# Reading an antibody interface with an EFTu-like domain

The starting design is an antibody Fv that sits across the strands and loops of its target, a translation elongation factor EFTu-like domain-containing protein.

Target sequence: MKEVEIGVVQDYFSRIGVAAIEITSGTLRVGDKVHFLGHTTDFTEEIKSMQIEHDEVDEAKAGDSVGIKVSDRVRANDKVFKVIEE

Starting design: VH: QVQLQQSGPRLVRPSQTLSLTCAISGDSVTNRFASWSWIRQSPSRGLEWLGRTAYVFGWYDDYAVSVKSRITVNPDTSRNQFTLQLNSVTPEDTALYYCARVPRGRGGPVRAFDYWGQGTLVTVSS VL: QSALTQPASVSGSPGQSITISCTGTSSDVENLDYLSWYQQHPDKAPKVLLYEVSKRPSGVSSRFSGSKSGNTASLTISGLQAEDQADYHCSSDNRREKYVFGGGTKLTVL

Structure prediction before any mutation:
């Protein structure tokens, strides 16, 4: 399994299950798989939708802050990796 | 320097809505590297986080499980403030209420309440 | 009961060092990486002393230090002074709440 770091978790909003992510490098697209990794976090999520400023987007690039629905809790400063191949 | 100034009534009757306001100076309620919380303190419960609002890529909120059915935290960007509304209060909601800032990422200490309002003692009594 | 347990009170004499503990007591407290400490004098709002266990904000005396081991974090105050007499609170996240606080510790300087 190959992964490339593409971002960092800025925040997590548990009421709606949304991770706020800053993209630091590369490009992230709907349909990609991302791996959240931190001291209390280790899971993979398929991106079904992304939001910037509450607008749904198909793509996010370095410098963007995006919202992604996640199935489990993440914490600030957890790293986000894009899964390239399994 | 960041300052938080609270206002609101000190006496609320049971079943009514408790409403408090926190005015921000030295920062913006839309600062995407901060979130804005309400906390209360009582002898029986100590310090208790109630909820927050944050502007990140839109407005988001989180609420404590114990109050999530009754609480709303709302920003007011035109006045650079945020409010607490707690519905259907009982005497167990009597407490000293604080607003506070939590910086995120580049804005200072991560996940710490770095600036606090002066506190408002709210009594819920008939 | 709080998910974070602190002793109700501690005491010390001027010049001594004292330690206040904060222990995660439920499975909801996964770890204490983001534990913070606050000082509160009577009739005043809390003031942050430490964040991320041991990091000190600008303006906080180096007499205040923090550490953790397992599920227990410790605040140590060295060179105890009369003005250190206050309540001390710890705070962390847990699995169910964005933030939780310990029950608080009253420090008396004798």
């Amino acid at each position: 399994m190959k992964e490339v770091e593409i971002g960092v978790v800025q925040d997590y909003f548990s009421r709606i299950g949304v991770a706020a992510i800053e993209i630091t490098s590369g490009t992230l697209r709907v349909g990609d798989k991302v791996h959240f990794l931190g001291h209390t976090t280790d899971f993979t999520e398929e991106i079904k939708s992304m939001q910037i400023e509450h607008d749904e987007v198909d793509e996010a690039k370095a410098g963007d802050s995006v919202g992604i629905k996640v199935s489990d809790r993440v914490r600030a400063n957890d790293k986000v990796f894009k899964v390239i191949e399994e | 320097q960041v300052q938080l100034q609270q206002s609101g009534p000190r006496l609320v009757r049971p079943s009514q809505t408790l409403s408090l306001t926190c005015a921000i100076s030295g920062d913006s309620v839309t600062n995407r590297f901060a979130s804005w919380s309400w906390i209360r303190q009582s002898p029986s419960r100590g310090l208790e986080w109630l909820g927050r609002t944050a502007y990140v890529f839109g407005w988001y909120d989180d609420y404590a499980v114990s109050v999530k059915s009754r609480i709303t935290v709302n920003p007011d960007t035109s006045r650079n403030q945020f409010t607490l509304q707690l519905n259907s209060v009982t005497p167990e909601d009597t407490a000293l209420y604080y607003c506070a800032r939590v910086p995120r990422g580049r804005g200072g200490p991560v996940r710490a309440f770095d600036y606090w309002g002066q506190g408002t003692l709210v009594t819920v009594s008939s | 009961q709080s998910a974070l347990t602190q002793p109700a009170s501690v005491s010390g004499s001027p010049g001594q060092s004292i330690t206040i503990s904060c222990t995660g007591t439920s499975s909801d407290v996964e770890n204490l990486d983001y534990l913070s400490w606050y000082q509160q004098h009577p009739d005043k709002a809390p003031k942050v002393l430490l964040y991320e266990v041991s990091k000190r904000p600008s303006g906080v005396s180096s007499r205040f230090s923090g550490s953790k081991s397992g599920n227990t974090a410790s605040l140590t105050i060295s060179g105890l002074q009369a003005e250190d007499q206050a309540d001390y609170h710890c705070s962390s996240d847990n699995r169910r709440e964005k933030y939780v606080f310990g029950g608080g510790t009253k420090l008396t300087v004798l």

All structures and outcomes here are computed predictions, and real binding may differ. Binder residues carry H: for the heavy chain or L: for the light chain, and target residues have no prefix. Numbering is sequential along each chain, not by an antibody scheme.

CDR-H2 covers a hydrophobic patch around Phe13 and Ala20. Beside it, Asp11 forms salt bridges with H:Arg52, H:Arg104 and L:Lys98. The light chain meets a basic loop, where L:Glu30 pairs with Arg73 and L:Asp93 with both Arg73 and Arg75.

Each mutant is made from, and compared with, the best design so far, called the template.

## Around the basic loop and Asp11

Does the H:R111Y mutant outperform the starting design at binding?

Prediction: Yes, by a wide margin. H:Arg111 in CDR-H3 only grazes Ala76, whereas tyrosine lies against Arg75 and Ala76 and hydrogen-bonds to the Ala76 backbone. H:Val110 also settles onto Ala76. A neutral ring probably suits this basic loop better than another positive charge. This mutant becomes the template.

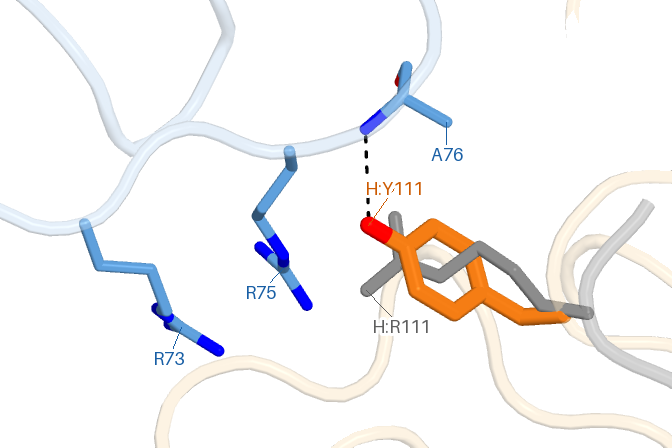
H:R111Y beside Arg73, Arg75 and Ala76, with the old side chain gray, the new one orange and target residues blue. Only one of the repeated predictions is pictured each time, with dashes for its possible hydrogen bonds; the discussion ignores those that don't recur across predictions.

Does L:N31G leave affinity intact?

Prediction: No, affinity drops. L:Asn31 in CDR-L1 rests on Thr40 and hydrogen-bonds to Arg75 through both side chain and backbone. Glycine hardly reaches Arg75, and L:Tyr34 loses its bond to the Ala76 backbone. The asparagine seems to anchor CDR-L1, and it stays.

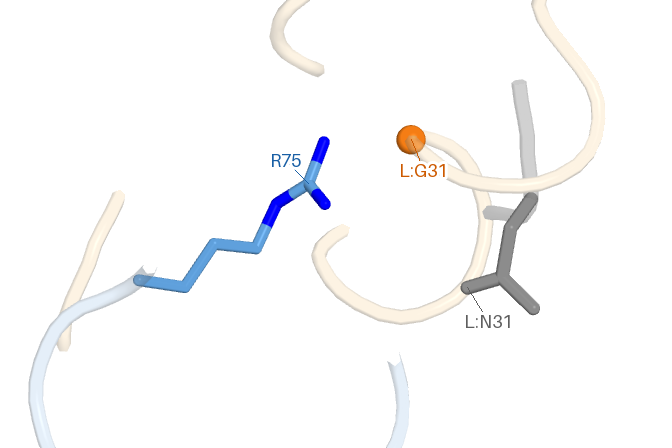
L:N31G near Arg75, with the old binder overlaid on the new pose.

Would the L:N94K mutant bind better or worse than the template?

Prediction: Far worse. Both asparagine and lysine at this CDR-L3 position merely brush Arg73, so direct contacts explain little. Elsewhere, L:Lys98 replaces L:Arg95 as a like charge near Arg73, and CDR-L1 loses contacts with His39 and Ala76. Extra positive charge may unsettle a loop already facing arginines. The swap is dropped.

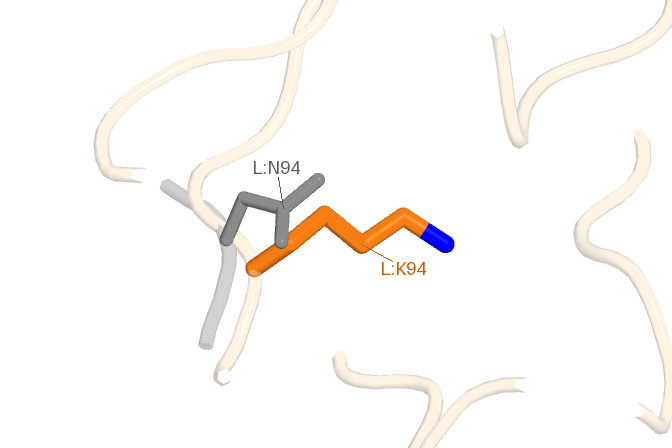
L:N94K, with no target residue near enough to be drawn.

Good or bad for binding: H:R104L/L:N94A?

Prediction: Good. Leucine in CDR-H3 still lies against Asp11 but gives up the salt bridge, while L:Ala94 gains a backbone hydrogen bond to Arg73. H:Arg32 and H:Phe33 pick up contacts with Gln10, and L:Asp33 pairs with Arg75. Asp11 may have enough positive partners without H:Arg104, though this mutant cannot divide the credit. Both swaps enter the template.

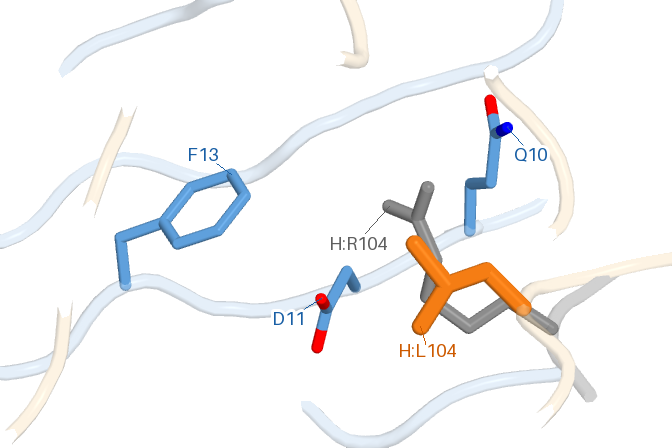
H:R104L beside Gln10, Asp11 and Phe13.

## The strand face and its borders

How would you describe the impact of H:Y55F on binding?

Prediction: Negligible, most likely. H:Tyr55 in CDR-H2 leans on Glu53 and hydrogen-bonds to it. Phenylalanine keeps the packing without the bond, which suggests that the hydroxyl adds little. The template keeps tyrosine.

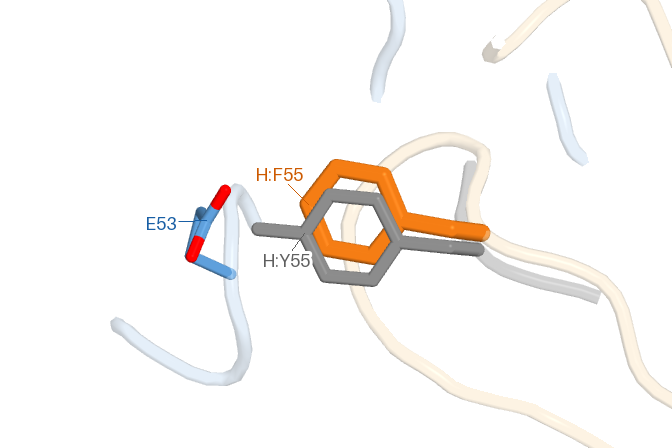
H:Y55F next to Glu53.

Does the H:F57Q/H:R106N mutant outperform the template?

Prediction: No, they perform alike. Glutamine in CDR-H2 loses the ring's contacts with Phe13, Val18 and Ala20, but stays against Val66 and Gly67 and adds a side-chain hydrogen bond to the Glu53 backbone. In CDR-H3, H:Asn106 trades a salt bridge with Glu22 for a backbone bond to Asn77, and H:Arg32 takes over Glu22. The new polar contacts may offset the losses. Neither swap is kept.

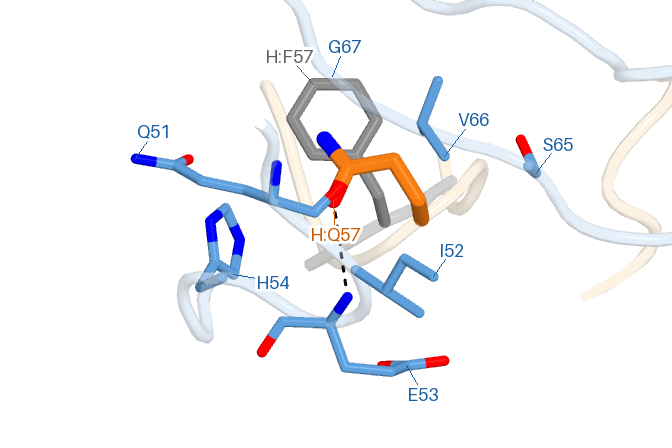
H:F57Q among Gln51, Glu53, His54, Ser65, Val66 and Gly67.

Does H:F57W/L:Y34F leave affinity intact?

Prediction: No, affinity falls. Tryptophan keeps the contacts of H:Phe57 and also reaches Gln51 and Ile52. L:Phe34 stays against Arg75 but lacks the hydroxyl that bonds to Asn77 and the Ala76 backbone. Either the bulkier ring or the lost bonds could be responsible, and the template is unchanged.

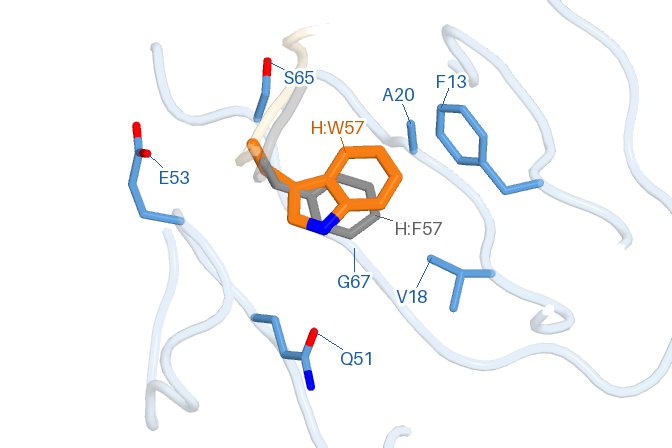
H:F57W among Phe13, Val18, Ala20, Gln51 and Gly67.

Would the H:R32Q mutant bind better or worse than the template?

Prediction: Neither; about the same. This CDR-H1 arginine hydrogen-bonds to Ser65 and the Gly63 backbone. Glutamine loses both bonds but retains the one from its own backbone to Gln10, so the side-chain bonds appear dispensable. The swap is not carried forward.

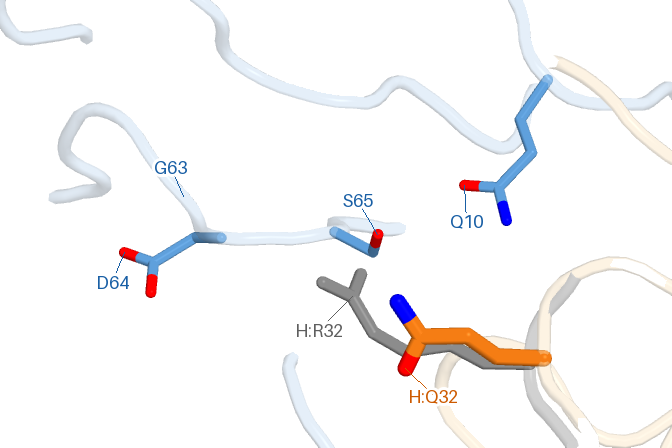
H:R32Q with Gln10, Gly63, Asp64 and Ser65.

## The arginine pair and the Phe13 patch

Good or bad for binding: H:V110T/L:D93W?

Prediction: Very bad. Tryptophan lies against Arg73 and Arg75 but cannot form the salt bridges that L:Asp93 makes with them, and L:Asp33 also loses its bridge to Arg75. Threonine in CDR-H3 exchanges valine's contact with Ala76 for a hydrogen bond to Asn77. Lost charge pairing is a plausible cause, although the swaps are not tested separately. Both are dropped.

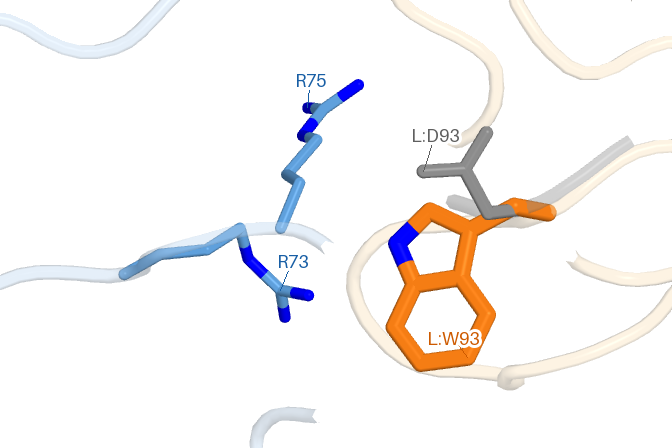
L:D93W beside Arg73 and Arg75.

How would you describe the impact of H:F33E/H:Y60N on binding?

Prediction: Positive, most likely. H:Phe33 in CDR-H1 touches Gln10 and Glu22, while glutamate makes no lasting contact. H:Asn60 in CDR-H2 keeps Phe13 but loses tyrosine's contacts with Ile16, Gln51 and His54. These losses do not explain the gain. The loops may seat differently, since H:Arg32, H:Val56 and H:Phe57 gain packing against Ser65, Gln10 and His54 respectively. The two swaps join the template together.

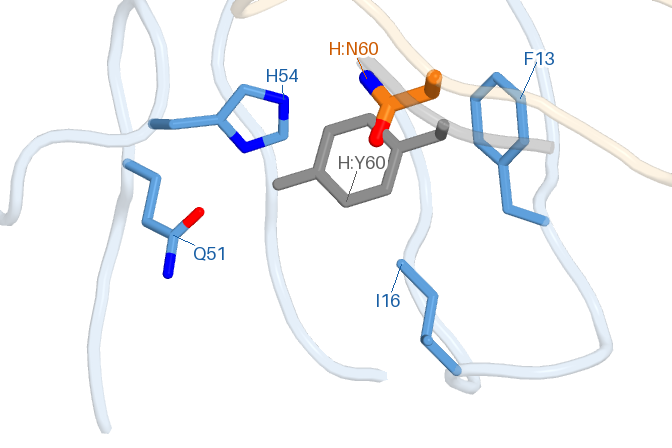
H:Y60N with Phe13, Ile16, Gln51 and His54.

Does the L:E30D mutant outperform the template?

Prediction: No, the two are comparable. The shorter acid in CDR-L1 scarcely reaches Arg73 and loses its salt bridge. The bridges from L:Asp93 to Arg73 and from L:Arg95 to Asp72 also disappear. Negative charge near the basic loop may matter more than exact pairing. The template keeps glutamate.

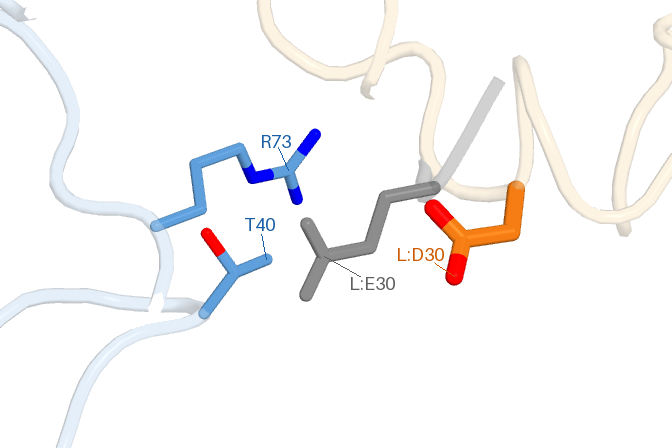
L:E30D near Thr40 and Arg73.

Does H:L104R/L:E30G leave affinity intact?

Prediction: No, affinity drops. Arginine restores the salt bridge to Asp11, while glycine removes the one to Arg73 and leaves no stable contact. H:Phe57 also loses contacts with Gln51 and Ser65. The result fits a preference for H:Leu104, for an acid in CDR-L1, or for both. The template stands.

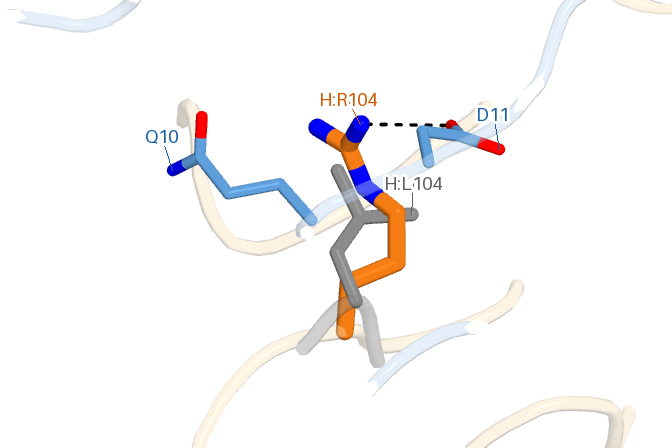
H:L104R beside Gln10 and Asp11.

Would the H:F57Y/H:N60V mutant bind better or worse than the template?

Prediction: About the same. Tyrosine loses touch with Phe13 but preserves the other packing and the backbone bonds of H:Phe57. Valine rests on Phe13 just as H:Asn60 does. The patch seems to accept either pair, and neither swap is adopted.

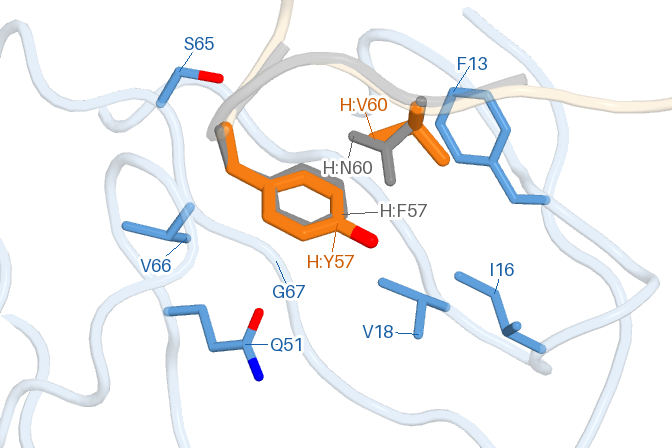
H:F57Y/H:N60V among Phe13, Ile16, Val18, Gln51 and Val66.

Good or bad for binding: H:Y55H/L:D93Q?

Prediction: Bad. Histidine retains tyrosine's packing and hydrogen bond with Glu53. Glutamine loses both salt bridges of L:Asp93 and only skims Arg75, while H:Arg32 and H:Arg106 also shed contacts. Removing this acid again accompanies a decline, which points to its charge, though histidine may contribute. Both swaps are dropped.

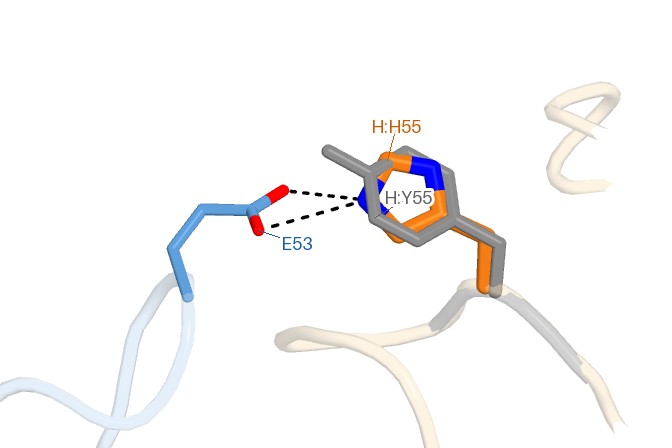
H:Y55H next to Glu53.

## Where CDR-H3 meets Arg75 and Ala76

How would you describe the impact of H:Y111H on binding?

Prediction: Negative, most likely. Histidine still touches Ala76 but loses the packing against Arg75 and the bond to the Ala76 backbone. H:Gly105 and H:Arg106 lose backbone bonds to Gln10 and Asn77 respectively. The smaller ring probably cannot span the site as tyrosine does, and tyrosine stays.

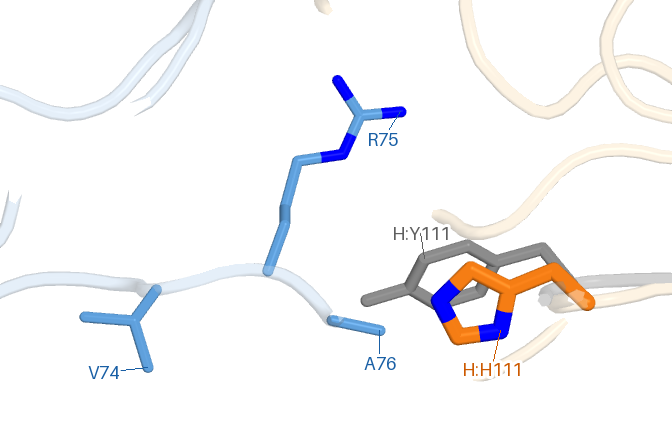
H:Y111H beside Val74, Arg75 and Ala76.

Does the H:Y111H/L:E30G mutant outperform the template?

Prediction: No, it underperforms. Histidine again keeps only the packing against Ala76, and glycine forfeits the salt bridge to Arg73. Since H:Y111H is unfavorable alone, this mutant does not establish a separate cost for glycine. The template is unchanged.

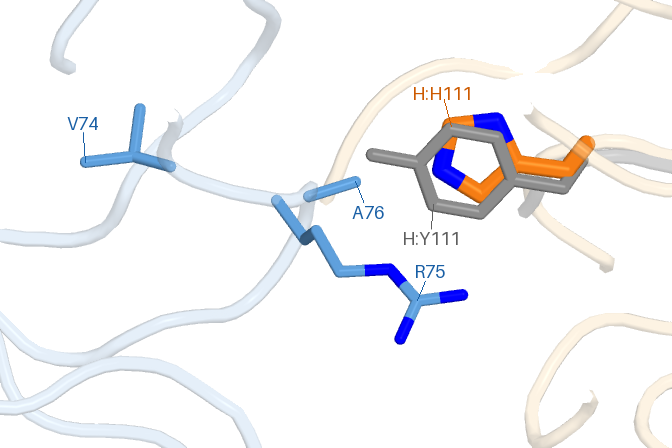
H:Y111H in the double mutant, with Val74, Arg75 and Ala76.

## The flanks of CDR-H2 and CDR-L3

Does H:W59Y/H:N60Q leave affinity intact?

Prediction: No, affinity declines. The backbone of H:Trp59 hydrogen-bonds to His54, whereas tyrosine makes only glancing contact. Glutamine keeps asparagine's contact with Phe13, but H:Tyr55 and H:Phe57 lose packing against Glu53 and Gln51 respectively. Either swap may shift CDR-H2, and neither is kept.

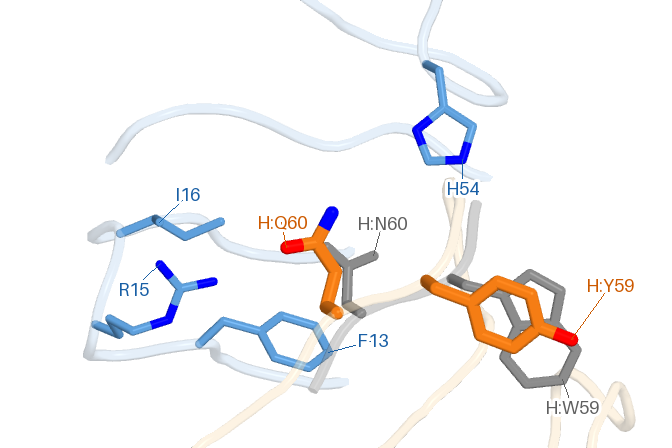
H:W59Y/H:N60Q with Phe13, Arg15, Ile16 and His54.

Would the L:A94Q mutant bind better or worse than the template?

Prediction: Neither; they are about level. Alanine and glutamine both sit at the fringe of Arg73. Tolerance of a longer neutral side chain suggests that lysine's earlier penalty owes more to charge than to size. The template keeps alanine.

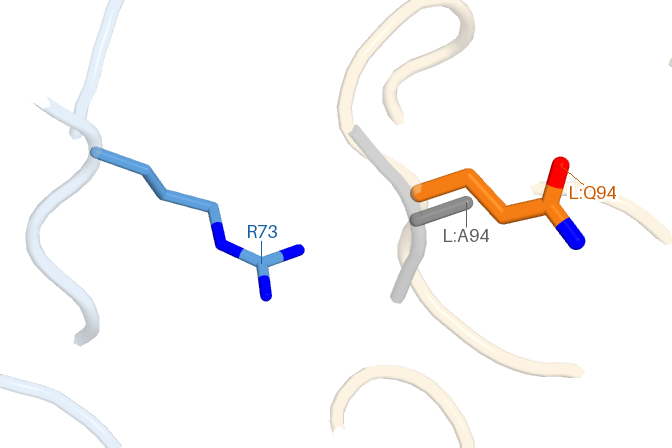
L:A94Q near Arg73.

## What the target's surface wants

The best design overall carries H:F33E/H:Y60N/H:R104L/H:R111Y/L:N94A. It is predicted to bind far better than the start, and its interface is modelled with confidence.

Final design: VH: QVQLQQSGPRLVRPSQTLSLTCAISGDSVTNREASWSWIRQSPSRGLEWLGRTAYVFGWNDDYAVSVKSRITVNPDTSRNQFTLQLNSVTPEDTALYYCARVPLGRGGPVYAFDYWGQGTLVTVSS VL: QSALTQPASVSGSPGQSITISCTGTSSDVENLDYLSWYQQHPDKAPKVLLYEVSKRPSGVSSRFSGSKSGNTASLTISGLQAEDQADYHCSSDARREKYVFGGGTKLTVL

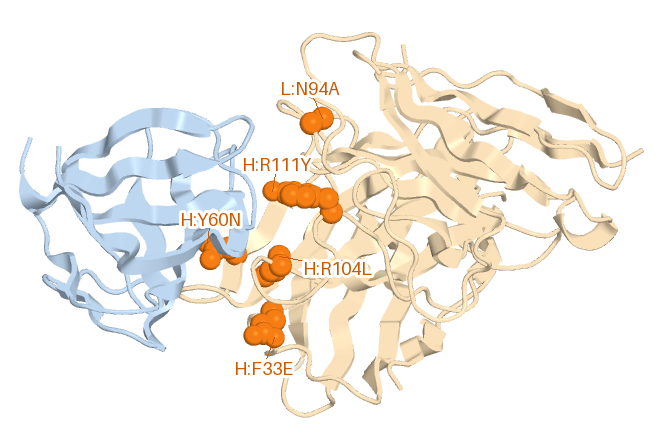
The whole final complex, with the target pale blue, the binder pale orange and side chains that differ from the start as orange spheres.

At the basic loop, the predictions favor H:Tyr111, whose ring covers Arg75 and Ala76 and whose hydroxyl can reach the backbone, and L:Asn31, which hydrogen-bonds to Arg75. Single swaps support both. They also appear to favor the negative charge of L:Asp93, and perhaps an acid of either length at L:30, though those charges are removed only in double mutants. A neutral residue suits L:94.

On the Phe13 patch, the favored design places an aromatic ring at H:57, with backbone bonds to Glu53 and His54, and keeps H:Trp59. There is some latitude, since double mutants with tyrosine or glutamine at H:57 hold level. H:Glu33 and H:Asn60 are favored as a pair, as are H:Leu104 and L:Ala94, while the side-chain hydrogen bonds of H:Arg32 and H:Tyr55 look optional.

The predictions argue against positive charge at H:111 or L:94, histidine at H:111, glycine at L:31 and combinations that remove the acid at L:93. They also caution against judging a design by contacts alone, since a mutant can give up a salt bridge or aromatic packing and still be predicted to bind better.